Researcher: The target is uL6, a protein of the large ribosomal subunit, and the binder is an antibody Fv.

The target sequence is: MAYKASSIIRGMIEGVTNGFIKELNIVGVGYKAAVAGKNLNLALGFSHPVNLPIPTGITVETPKPTIIIIKGIDKEQVGQFAALIRSYKMPEPYLGKGILYKDEKIIRKAGKAAGK

The starting design, VH and VL, is: VH: QVQLVQSGAEVKKPGASVKVSCKASGYSITKATISWVRQAPGQGIEWMGWIKPLIGIANYAQKVQGRVTMTTDRSTSTAYMDLRSLRSDDTAVYYCARMLSEPDPEYDEEGGFDVWGQGTTVTVSS VL: DVVMTQSPLSLPVTLGQPASISCRSSQSLVHSNGNTYLNWFQQRPGQSPRRLIYKASNRDSGVPDRFSGSGSGTDFTLKISRVEAEDVGFYYCMQSLQLPYTFGGGTKVEIK

What is the site like?

Modeller: It is mostly helical. The target stretch from Lys75 to Tyr88 mixes polar side chains, such as Glu76, Gln77 and Gln80, with hydrophobic ones, such as Phe81 and Leu84. Strand and loop residues, including Pro53, Pro55 and Met90, add to the surface. Numbering runs sequentially along each chain and follows no antibody convention. Every structure and every effect on binding here is computed, and none is measured.

Researcher: The starting design has no reliably predicted position on uL6. What does VH p.Ile57Phe + p.Asn59Ile do to it?

Modeller: Predicted affinity decreases. Both mutations lie in CDR-H2, where one adds an aromatic ring and the other replaces an amide with a hydrocarbon. The mutant's placement is also uncertain, so there are no dependable contacts to compare. The starting sequence remains the working design.

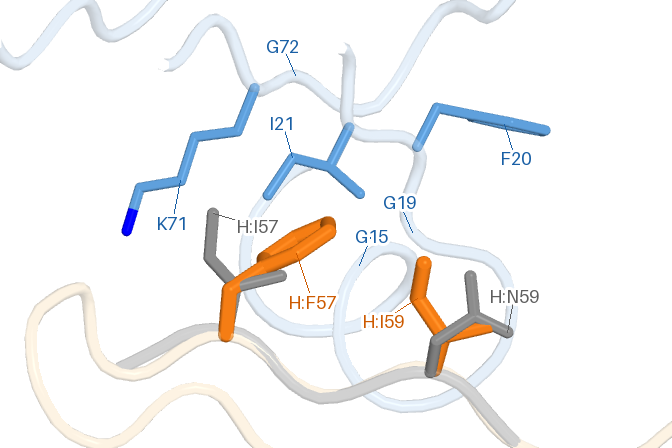
VH p.Ile57Phe + p.Asn59Ile, with the old binder laid onto the new pose, showing old side chains in gray, new ones in orange, and target Gly15, Gly19, Phe20, Ile21, Lys71 and Gly72 in blue. Each close-up shows one of several predicted models, with close polar atoms joined by dashes; a bond that most other predictions lack is treated as absent in the text.

Researcher: And VH p.Ile57Phe alone?

Modeller: That also comes out behind in the prediction. The ring is therefore unfavorable here even with VH Asn59 intact, though without a settled binding position the cause is unclear.

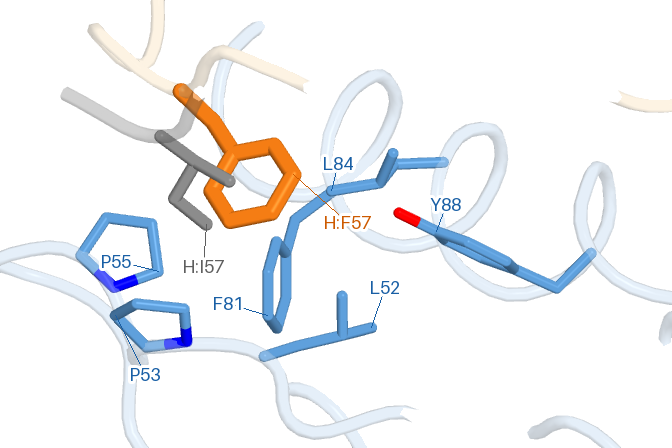
VH p.Ile57Phe with target Leu52, Pro53, Pro55, Phe81, Leu84 and Tyr88.

Researcher: What about VH p.Ile57Val + VL p.Gly34Asp?

Modeller: The pair is predicted to diminish binding. Valine shortens the CDR-H2 side chain by a carbon, while aspartate puts a negative charge where CDR-L1 has a flexible glycine. The complex remains ill defined, and this mutant cannot separate the two effects.

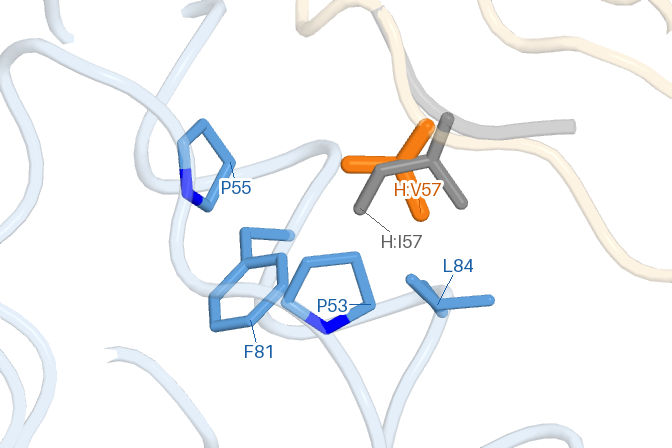
VH p.Ile57Val with target Pro53, Pro55, Phe81 and Leu84.

Researcher: How does VH p.Ile55Val fare?

Modeller: It gives a predicted loss against the starting design. This CDR-H2 residue becomes smaller but keeps its branch next to the backbone. Neither version has trustworthy contacts to explain the difference.

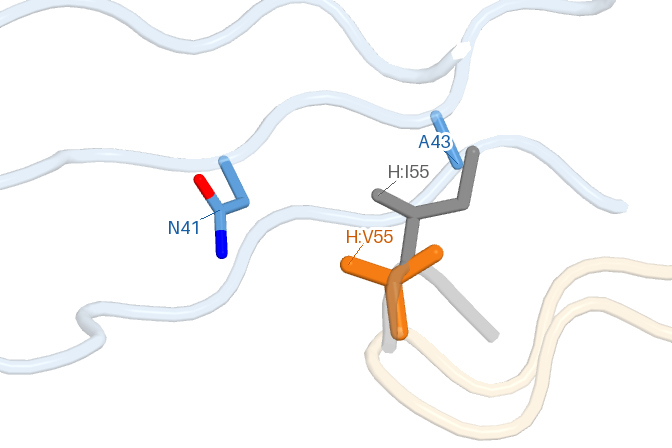
VH p.Ile55Val with target Asn41 and Ala43, the old binder superposed on the new pose.

Researcher: What happens with VH p.Lys52Arg + p.Ile55Glu?

Modeller: The modelled interface deteriorates. Within CDR-H2, arginine preserves a positive charge and glutamate makes a hydrophobic position acidic. The antibody still has no clear placement, so I cannot assign either charge a partner.

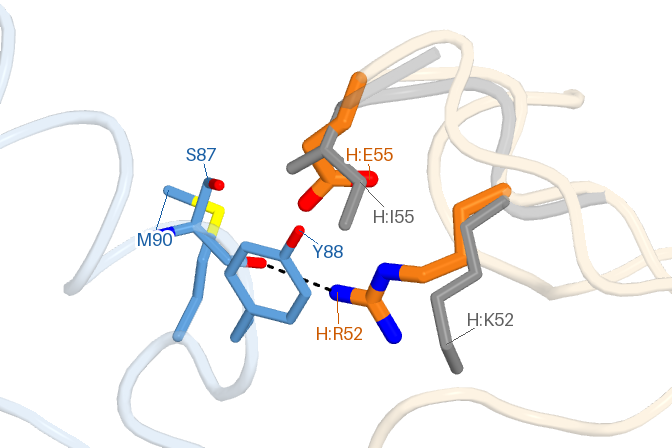
VH p.Lys52Arg + p.Ile55Glu with target Ser87, Tyr88 and Met90, the old binder overlaid on the new pose.

Researcher: And VH p.Lys31Ser + p.Pro105Ala?

Modeller: Predicted affinity decreases here too. CDR-H1 gives up a long, positively charged side chain, and CDR-H3 loses the backbone restraint of a proline. The structure is too uncertain to say which matters.

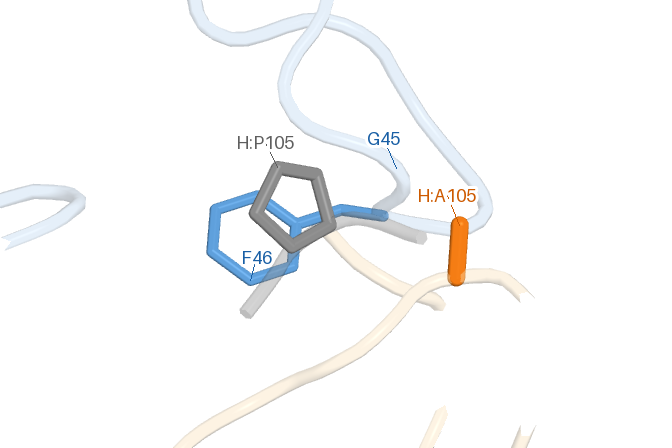
VH p.Pro105Ala with target Gly45 and Phe46, the old binder laid onto the new pose.

Researcher: What does VH p.Ile57Val do without the VL mutation?

Modeller: It comes out behind in the prediction, again with no reliable contacts. In this background, both the smaller valine and the larger phenylalanine fare worse than isoleucine.

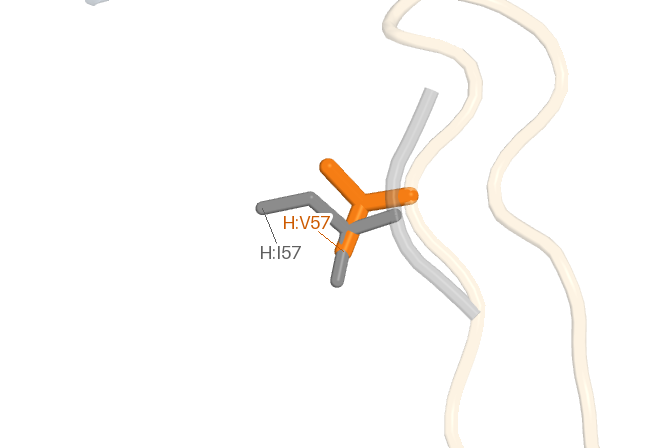
VH p.Ile57Val, with the old binder superposed on the new pose and no target residue near enough to draw.

Researcher: How about VH p.Leu54Gln?

Modeller: That is a predicted loss, so the working design is still the starting one. A hydrophobic CDR-H2 side chain becomes a polar amide of similar size, but where it would meet the target is unresolved.

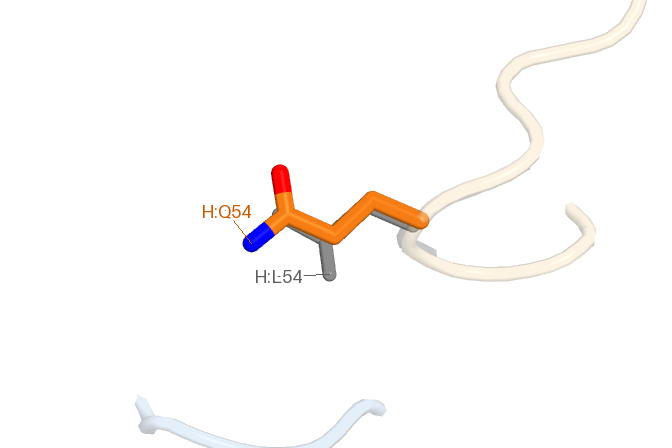
VH p.Leu54Gln, with the old binder overlaid on the new pose and no target residue within drawing range.

Researcher: What about VH p.Ile55Leu?

Modeller: Predicted affinity increases greatly, and this mutant becomes the working design. With isoleucine the antibody has no dependable position, whereas VH Leu55 rests against target Pro55, Gln80, Phe81 and Leu84. That largely hydrophobic patch suits an aliphatic side chain. Leucine and isoleucine are isomers, so the likely explanation is shape: leucine branches one carbon farther from the backbone, which may let it fit in a way that isoleucine and valine do not.

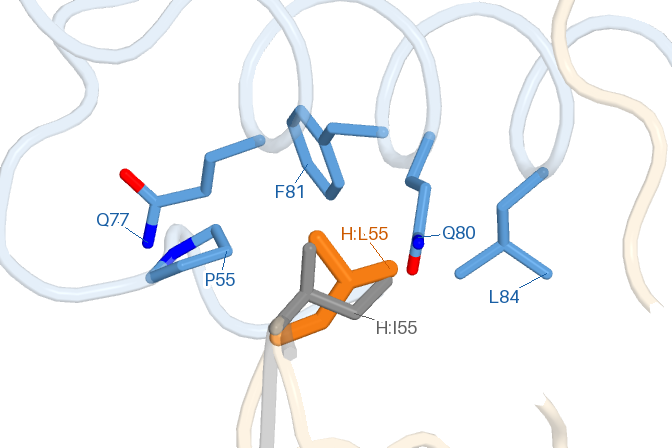
VH p.Ile55Leu with target Pro55, Gln77, Gln80, Phe81 and Leu84.

Researcher: On that background, what does VH p.Thr30Ala + p.Glu109Met do?

Modeller: Predicted binding is essentially unchanged, and neither mutation is kept. VH residue 30, in CDR-H1, hydrogen-bonds to target Gln80 through its backbone, which alanine does just as threonine does. VH residue 109, in CDR-H3, has no persistent target contact as either glutamate or methionine. Elsewhere, VH Ile57 loses touch with target Pro55 at no evident net cost.

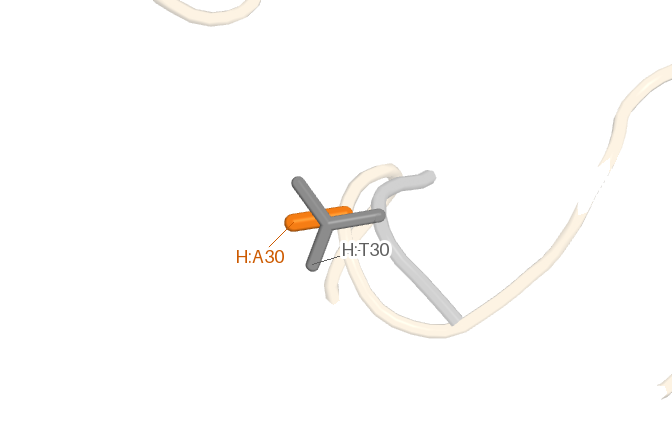
VH p.Thr30Ala, with no target residue close enough to be drawn.

Researcher: And VH p.Leu55Ile + p.Pro103Tyr?

Modeller: The modelled interface deteriorates, so VH Leu55 and Pro103 stay. Isoleucine still meets target Pro55, Phe81 and Leu84, but exchanges Gln80 for Gln77 as the antibody shifts. In CDR-H3, the proline only grazes target Gly79 and Gln80, while tyrosine lies against Lys75, Glu76 and Gly79 and hydrogen-bonds to the Lys75 backbone. Added contacts evidently do not guarantee a gain. Losing the leucine is a plausible cause, given its earlier effect, but the tyrosine's own contribution is not isolated.

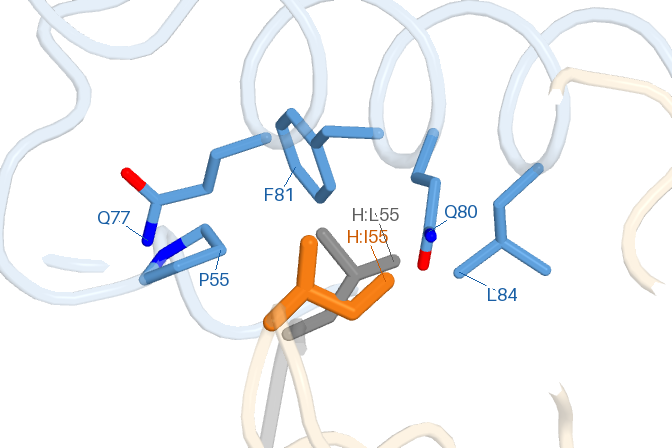
VH p.Leu55Ile with target Pro55, Gln77, Gln80, Phe81 and Leu84.

Researcher: How does VH p.Ile57Val fare with VH Leu55 in place?

Modeller: It is predicted to diminish binding and is not carried forward. VH Ile57 spans target Pro53, Pro55, Phe81 and Leu84, much of the patch that VH Leu55 uses. Valine merely brushes Pro53, and the antibody moves. The shorter side chain probably lacks the reach to cover this hydrophobic surface.

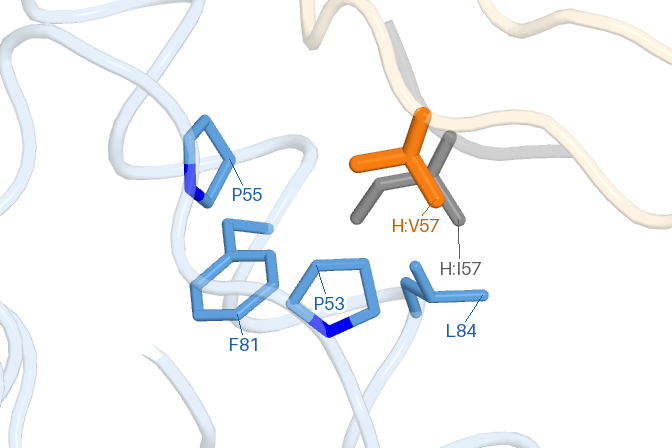
VH p.Ile57Val alongside target Pro53, Pro55, Phe81 and Leu84.

Researcher: What happens with VH p.Ala32Gly + p.Ser101Ile?

Modeller: There is a large predicted gain, and both mutations join the working design. VH residue 32, in CDR-H1, makes no lasting target contact before or after. In CDR-H3, serine has none either, but VH Ile101 reaches target Gln80, whose methylene groups can offer a nonpolar surface. The antibody also resettles, bringing VH Leu55 against target Gln77 and VH Tyr107 against target Glu76 and Gly79. Isoleucine may supply packing while glycine allows room to adjust, but they arrive together, so neither can take the credit alone.

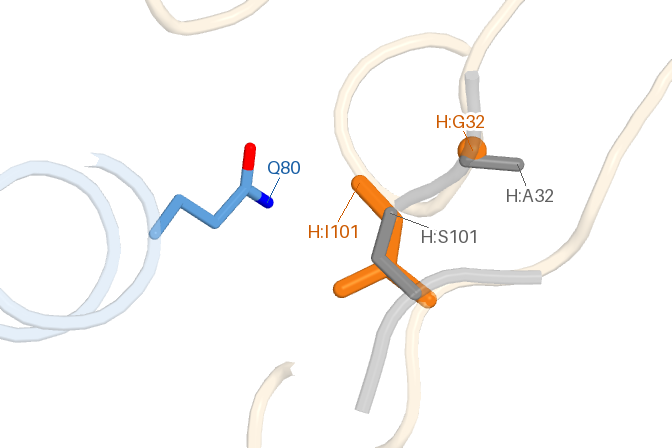
VH p.Ala32Gly + p.Ser101Ile with target Gln80.

Researcher: And VH p.Lys52Phe?

Modeller: It comes out behind the working design in the prediction, so the lysine stays. This CDR-H2 lysine leans on target Leu84, and phenylalanine touches Gln80 as well, but the antibody changes position. VH Trp50 leaves target Leu84 for Ser87, and VH Tyr107 loses target Glu76 and Gly79. Meanwhile, VH Pro105 picks up target Tyr101, and VL His31 picks up target Pro91. The rigid ring seems to force a trade of useful packing on the helix for less valuable contacts around it.

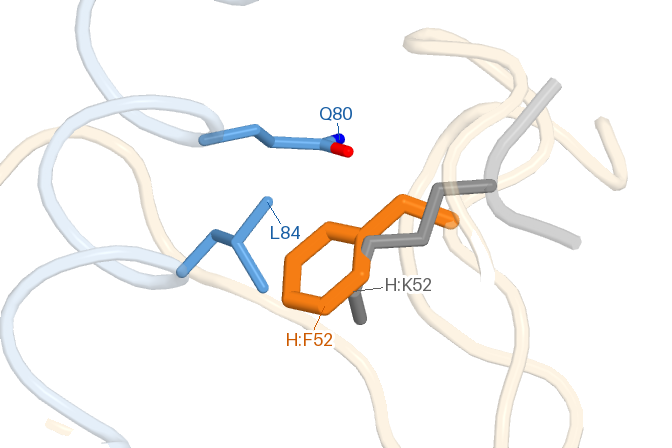
VH p.Lys52Phe with target Gln80 and Leu84.

Researcher: Which design is best overall?

Modeller: The one carrying VH p.Ala32Gly + p.Ile55Leu + p.Ser101Ile, with VL unchanged. It comes out far ahead of the start in the prediction, and its interface is modelled with confidence.

Its sequence is: VH: QVQLVQSGAEVKKPGASVKVSCKASGYSITKGTISWVRQAPGQGIEWMGWIKPLLGIANYAQKVQGRVTMTTDRSTSTAYMDLRSLRSDDTAVYYCARMLIEPDPEYDEEGGFDVWGQGTTVTVSS VL: DVVMTQSPLSLPVTLGQPASISCRSSQSLVHSNGNTYLNWFQQRPGQSPRRLIYKASNRDSGVPDRFSGSGSGTDFTLKISRVEAEDVGFYYCMQSLQLPYTFGGGTKVEIK

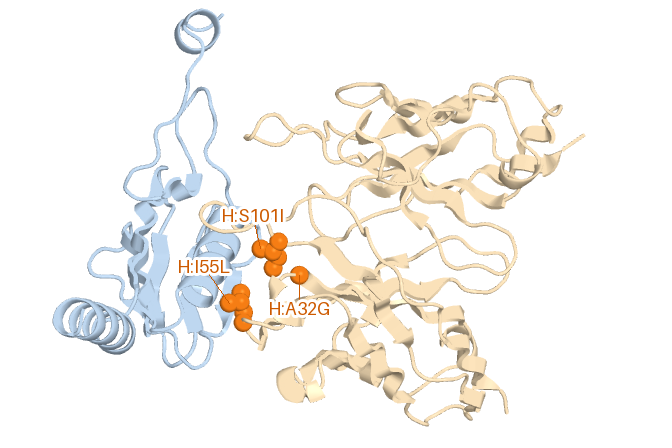
The whole final complex, with the target in pale blue, the binder in pale orange and the side chains that differ from the start as orange spheres.

Researcher: So what does this target want from a binder?

Modeller: The predictions favor closely fitted aliphatic side chains from CDR-H2 on the patch formed by target Pro53, Pro55, Phe81 and Leu84. That means leucine at VH 55 and isoleucine at VH 57, with VH Trp50 and Lys52 also resting on target Leu84.

On the polar part of the helix, the favored design surrounds target Gln80 with VH Leu54, Leu55, Ile101 and Tyr107, and has glycine at VH 32 accompanying Ile101. VH Lys31 forms a salt bridge with target Glu76, which suggests keeping a positive charge there. The backbones of VH Thr30 and Leu54 hydrogen-bond to target Gln80 and Gln77 respectively, and the side chain at VH 30 appears to matter little. VL plays a small part, with His31 against target Met90.

The predictions disfavor isoleucine or valine at VH 55, valine at VH 57 and phenylalanine at VH 52. Phenylalanine at VH 57 and glutamine at VH 54 also fall behind, though only in a background whose placement is uncertain. Overall, they favor side chains of fitting shape and reach over extra bulk that displaces neighboring contacts.